User: The target is a putative phosphoglycerate mutase from Kribbella.

Target sequence: MNALDARRHSQGRLILVRHGETAWSRTGRYTGRTDLPLTREGERQASTLHPYLAGREYGAVLTSPLSRARRTAALAGFTAEVEQNLVEWDYGPLEGRTEHEITTAVGRYWSIWDASAPDGFAPREPLAEVATRADQALGRVLPVLETGSDVLVFAHAHLLRILAARLLQLPSRSAAKFALSPASASVFSCRDGDWAVVGWNFTPWRCHEATRPQPLPTR

Starting minibinder: MTKREKELVKEVKELSKDKKWKEKKFDLSYDELDFLVIYLVKNGYLFEIQELKEDKYLIRVKKR

The predicted pose of the binder on its target:
Amino acid sequence: MNALDARRHSQGRLILVRHGETAWSRTGRYTGRTDLPLTREGERQASTLHPYLAGREYGAVLTSPLSRARRTAALAGFTAEVEQNLVEWDYGPLEGRTEHEITTAVGRYWSIWDASAPDGFAPREPLAEVATRADQALGRVLPVLETGSDVLVFAHAHLLRILAARLLQLPSRSAAKFALSPASASVFSCRDGDWAVVGWNFTPWRCHEATRPQPLPTR
Amino acid sequence: MTKREKELVKEVKELSKDKKWKEKKFDLSYDELDFLVIYLVKNGYLFEIQELKEDKYLIRVKKR
Repeated sequence: MNALDARRHSQGRLILVRHGETAWSRTGRYTGRTDLPLTREGERQASTLHPYLAGREYGAVLTSPLSRARRTAALAGFTAEVEQNLVEWDYGPLEGRTEHEITTAVGRYWSIWDASAPDGFAPREPLAEVATRADQALGRVLPVLETGSDVLVFAHAHLLRILAARLLQLPSRSAAKFALSPASASVFSCRDGDWAVVGWNFTPWRCHEATRPQPLPTR
Repeated sequence: MTKREKELVKEVKELSKDKKWKEKKFDLSYDELDFLVIYLVKNGYLFEIQELKEDKYLIRVKKR
């Protein structure tokens, strides 16, 4: 392997963190622009991220502007820079409702991922617009990763799932197949220009009974 | 599917037979992990993945 080849395969890892529990995430309510704080349990969850994420150099640490994400970053031990494109999906008329409440009101099968929602039961922001914002956030992230530095992102369930689908070059609707728990970390690595998942939905706060969380492995 | 990929699919199906969360440590190359993640997504599994060290992963799965 020549020196150019050795240098070309070194990209940083992208780490995605969903914020800790809020009152609405605990009860399954769509939470977009409503700026709810973490619950006490959400703060405890967020604090468990510190030993897992510590000990690495990050070329950038980014957060959604919403307080639940910023507080999660702070409790995890980071001063994060706000990236406005990381804000959660703008649910509009779905805000504050559960899937059960929406399905009951519609009177038939309903999914936020399906384009055929009746009037008044579609999110204010179309999926394509959330995907565009995810691409814009990646446009800020990818150049840092290309230098070999890791990037850490604190944001929200739907935004991060869509961002993951975009990074993996899957249809944005594939985000429906990814699940994220509060205060979870998901890790992506790149080889020869192709991104892949190397960690998904790891919750340090769940591991306290059987094993201590170990730091995220270095490359 | 390669022979290795068929083996991985068989292990996941066995692990998830009773629709409860089950976990197993897997020795997976980068390409094998990528295959498995895409398989899990396409086939409706819930999953969690923790990298333990290079090429070693703890994978939790549940069939929906």

All structures and binding effects here come from computation alone.

Should the binder replacement Y45E be considered a gain-of-binding variant?

Advisor: No, it is predicted to lose binding, so the starting design remains the template, the best so far. Both the tyrosine and the glutamate in this loop only graze target K177, so the contacts leave the loss unexplained.

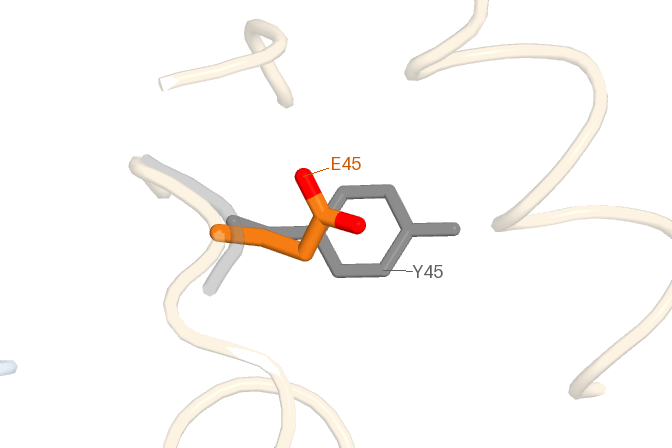
Y45E, with the old side chain gray and the new one orange; target residues, blue in these close-ups, are too distant to be drawn here. Here and below, any dashes link polar atoms that lie close in one sampled model; the text goes by what most predictions agree on, which may be fewer bonds.

User: Is D34P a downgrade from the template?

Advisor: Yes, a predicted downgrade. D34, in the binder's second helix, rests against target A196, which proline hardly reaches. Proline also lacks a backbone NH and may distort this helix.

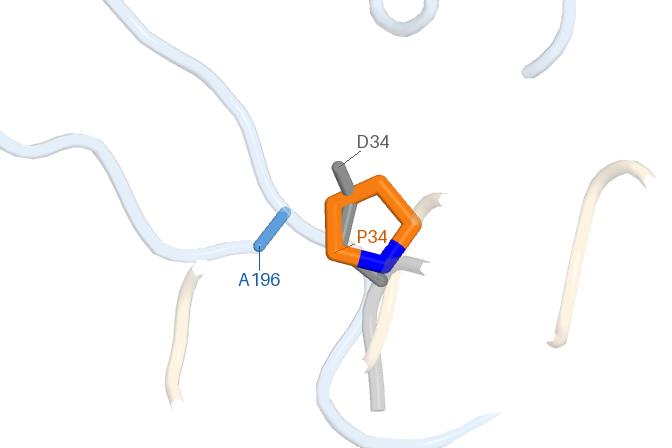
D34P beside target A196.

User: Assume F47M is introduced. Is binding predicted to drop?

Advisor: No, it is predicted to stay level, and the template keeps F47. From the binder's second strand, either side chain lies against target F178 and W200. Hydrophobic bulk seems to suffice here, with or without a ring.

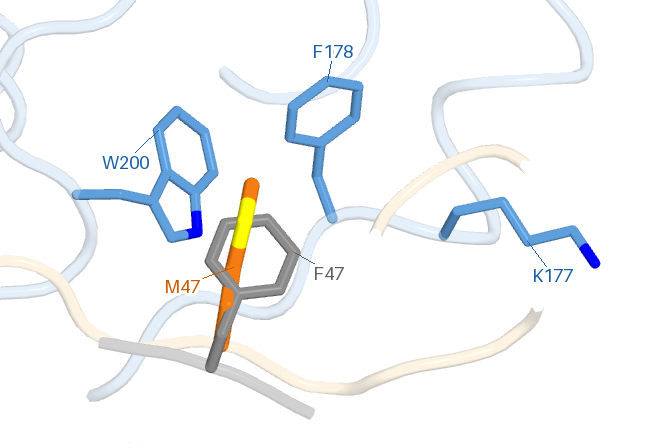
F47M with target K177, F178 and W200.

User: Does I49L count as a gain-of-binding variant?

Advisor: No, it is predicted to lose a great deal of binding. I49, on the same strand, packs against target G199 and W200 and shares a backbone hydrogen bond with W200. Leucine keeps all this and adds target V197 and V198. Elsewhere, binder L58 and R60 pick up target T211 and H208, respectively, while binder Y30 loses target S189.

The added contacts do not explain such a loss. Isoleucine's beta-branched shape may support the strand better, and the distant changes suggest that leucine shifts the fit.

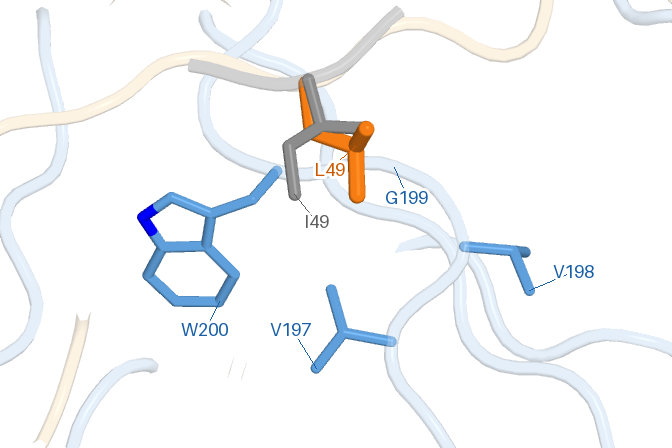
I49L with target V197, V198, G199 and W200.

User: Should E48Q be considered a step down from the template?

Advisor: Yes, a large step down in the predictions. E48, also on the second strand, lies against target N201 and forms a salt bridge with target R206. Glutamine stays against N201 and makes hydrogen bonds to its backbone and to target T203, but loses the salt bridge. With the shape nearly unchanged, the negative charge is probably what matters.

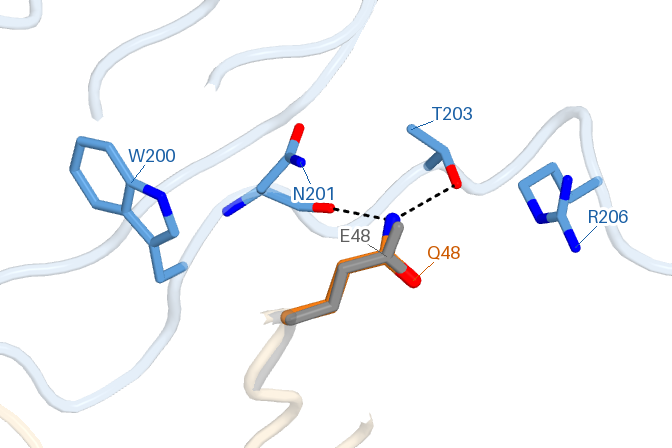
E48Q with target W200, N201, T203 and R206.

User: Suppose Y30F is introduced. Is binding expected to fall?

Advisor: No, it is expected to rise, and this design becomes the template. Y30, in the second helix, packs against target S189, R191 and A196 and makes hydrogen bonds to the backbone of S189, R191 and D194. Phenylalanine gives up those bonds, keeps the packing and adds target C190. Binder I38 also comes to rest on target L170.

The hydroxyl's bonds may not repay the cost of taking it out of water, and the ring may settle better without it.

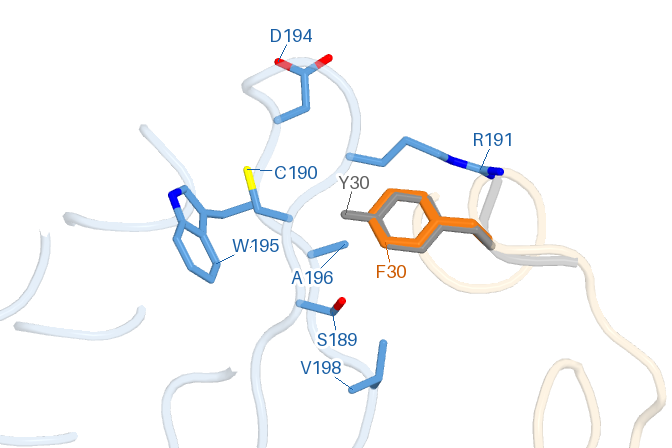
Y30F with target S189, C190, R191, D194 and A196.

User: Would L33Y be a gain-of-binding variant?

Advisor: No, the predicted loss is severe. L33, in the same helix, sits against target V198. With tyrosine, the binder cannot be placed reliably, so its new contacts are unknown. The larger, rigid ring plausibly overfills a space that suits leucine.

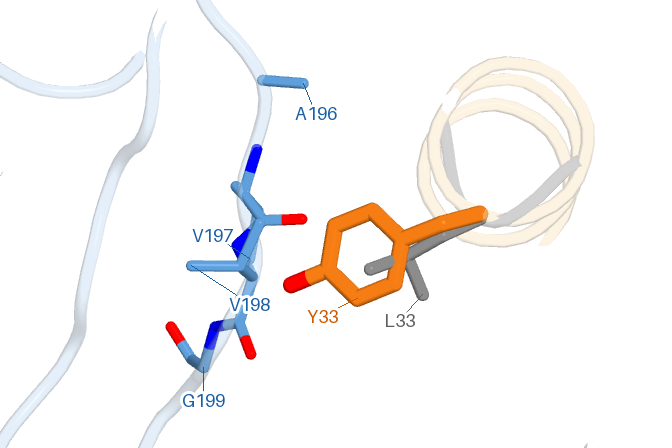
L33Y laid onto the template's pose, with target A196, V197, V198 and G199.

User: Does I49P rank below the template?

Advisor: Yes, far below it in the predictions. Isoleucine packs against target G199 and W200 and pairs with the W200 backbone, whereas the proline design yields no trustworthy binding pose. Proline cannot donate a backbone hydrogen bond and probably disrupts the strand pairing. Since leucine keeps the bond and also fares badly, side-chain shape seems to matter too.

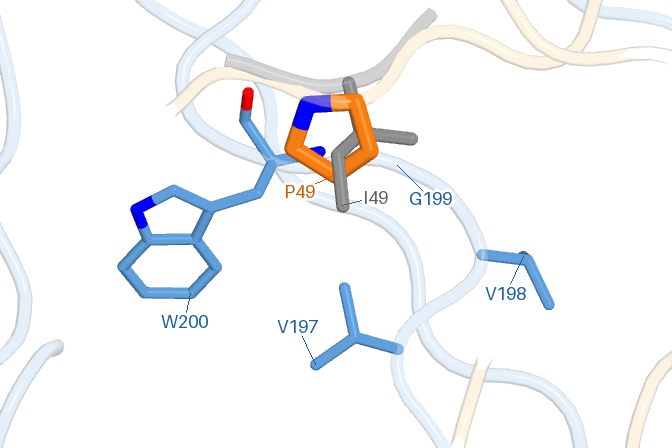
I49P laid onto the template's pose, with target V197, V198, G199 and W200.

User: Assume I38R goes in. Is binding predicted to weaken?

Advisor: No, it is predicted to strengthen, and the template now carries Y30F/I38R. I38, in the second helix, leans on target L170. Arginine trades that contact for a hydrogen bond to the backbone of target L168. Its long side chain donates hydrogen bonds readily, and reaching a backbone carbonyl appears to be worth more here than a small hydrophobic contact.

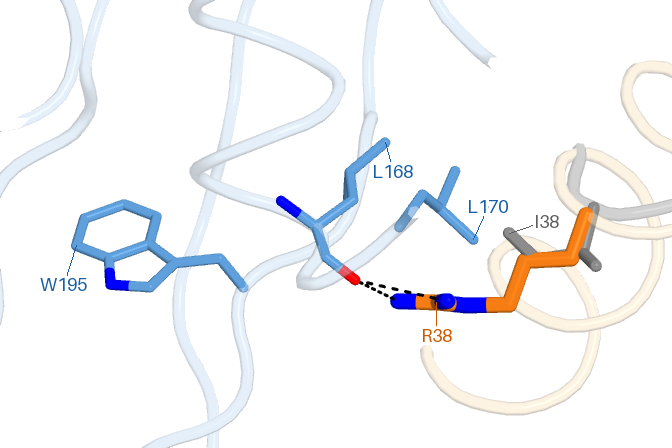
I38R with target L168, L170 and W195.

User: Should F30W be considered a gain-of-binding variant?

Advisor: No, the predicted effect is neutral, so F30 stays. Phenylalanine packs against target S189, C190, R191 and A196. Tryptophan keeps the last three, extends to target D194 and W195, and makes a hydrogen bond to S189. The site evidently has room for a larger ring, but as with tyrosine, hydrogen bonding brings no apparent advantage over phenylalanine.

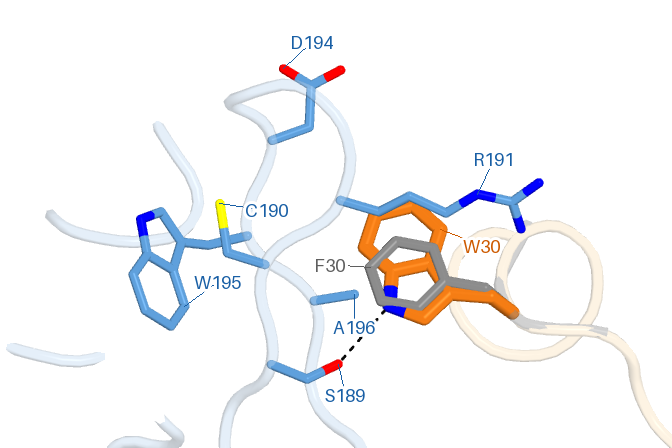
F30W with target S189, C190, R191, D194, W195 and A196.

User: Is F35W a downgrade from the template?

Advisor: No, it is predicted to be a lateral move and is not carried forward. Although position 35 is in the second helix, neither ring makes lasting contact with the target, which probably explains why size matters little.

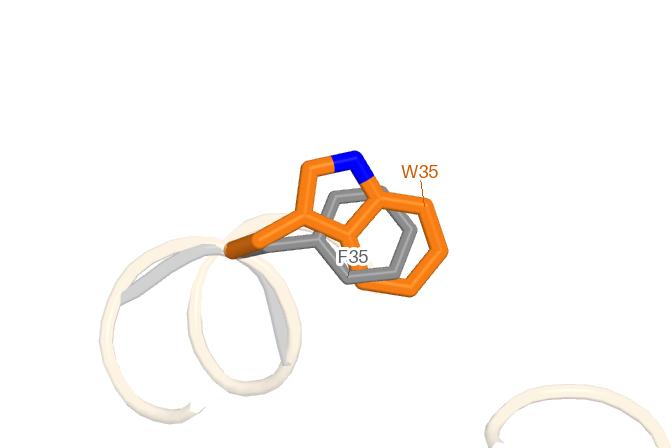
F35W, with no target residue near enough to be drawn.

User: If K3E is introduced, is binding expected to drop?

Advisor: No, it is expected to hold steady, and K3 stays. Neither lysine nor glutamate engages the target consistently from this spot in the binder's first helix, so the reversed charge has no obvious partner to attract or repel.

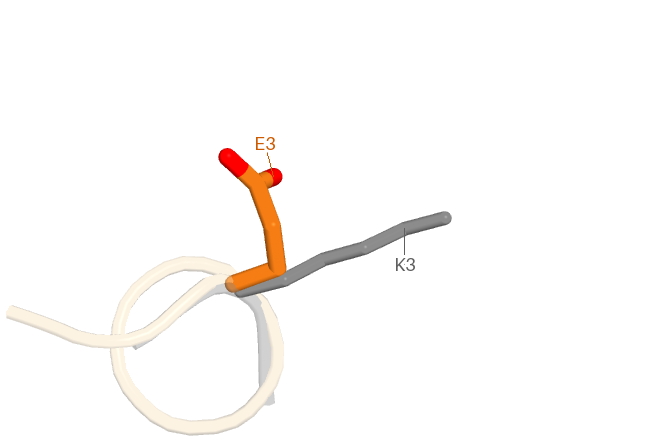
K3E, with no target residue close enough to show.

User: Does E11I qualify as a gain-of-binding variant?

Advisor: No, modelled binding is about the same, and the template is unchanged. This position is also in the first helix, with no persistent target contact before or after, so the added hydrophobic side chain seems to have nothing on the target to cover.

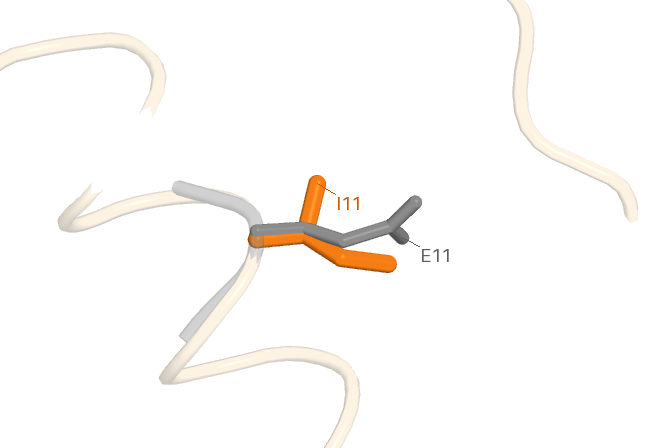
E11I, with no target residue within drawing range.

User: Should K53I be considered a step back from the template?

Advisor: No, essentially a sideways step in the predictions, so K53 remains. It belongs to the second strand, but neither lysine nor isoleucine keeps a steady hold on the target there.

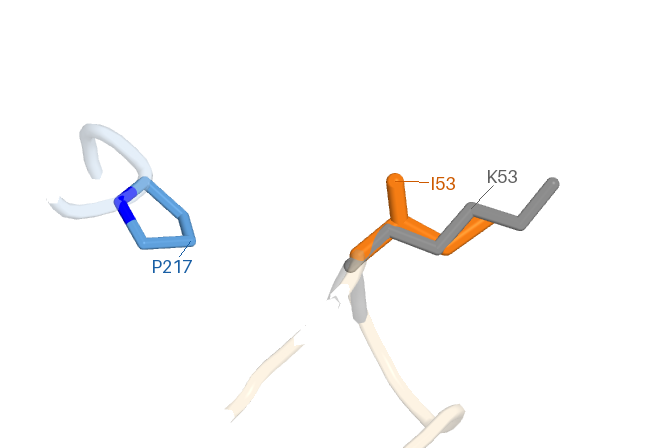
K53I near target P217.

User: Assume E51Q is introduced. Is binding predicted to decline?

Advisor: No, it is predicted to stay level, and E51 is kept. This second-strand glutamate forms a salt bridge with target R13 and rests on target P217. Glutamine keeps the P217 contact, makes a hydrogen bond to R13 and adds another to the backbone of target R219. Those bonds seem to make up for the lost charge, unlike at binder position 48.

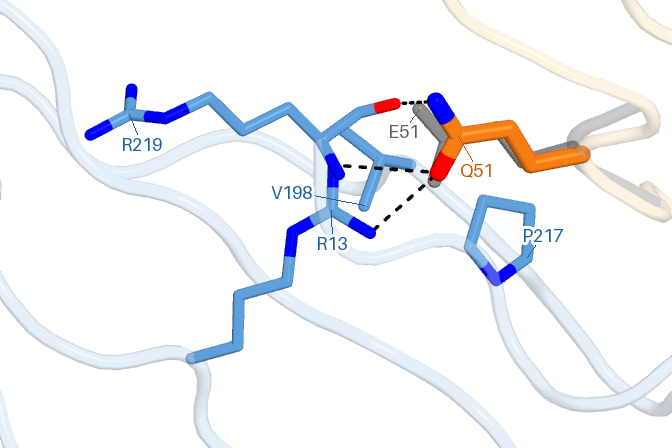
E51Q with target R13, V198, P217 and R219.

User: Which design is best overall, and what does this target want from a binder?

Advisor: The best is Y30F/I38R, predicted to bind far better than the starting design, with a confidently modelled interface.

Final sequence: MTKREKELVKEVKELSKDKKWKEKKFDLSFDELDFLVRYLVKNGYLFEIQELKEDKYLIRVKKR

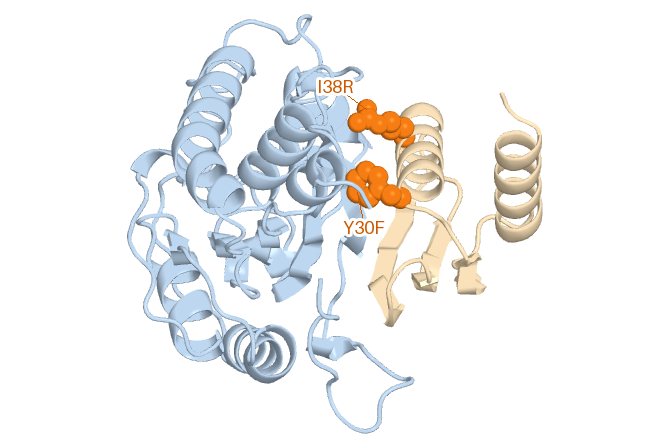
The final complex, with the target pale blue, the binder pale orange and the side chains that differ from the start as orange spheres.

The predictions favor a binder whose second helix and second strand meet the target around A196 to F202. On the strand, they favor isoleucine at 49, paired with the backbone of target W200, a negative charge at 48 facing target R206, and phenylalanine or methionine at 47 against target F178 and W200. Position 51 accepts glutamate or glutamine beside target R13.

On the helix, they favor phenylalanine or tryptophan at 30 against target C190, R191 and A196, leucine at 33 against target V198, and arginine at 38 reaching the backbone of target L168. Binder V37, V41, Q50, Y57 and R64 also touch the target, but their preferences are untested.

The replacements tried at binder positions 3, 11, 35 and 53 make little predicted difference. The predictions argue against proline at 34 or 49, leucine at 49, tyrosine at 30 or 33, glutamine at 48 and glutamate at 45, even where the replacement adds contacts.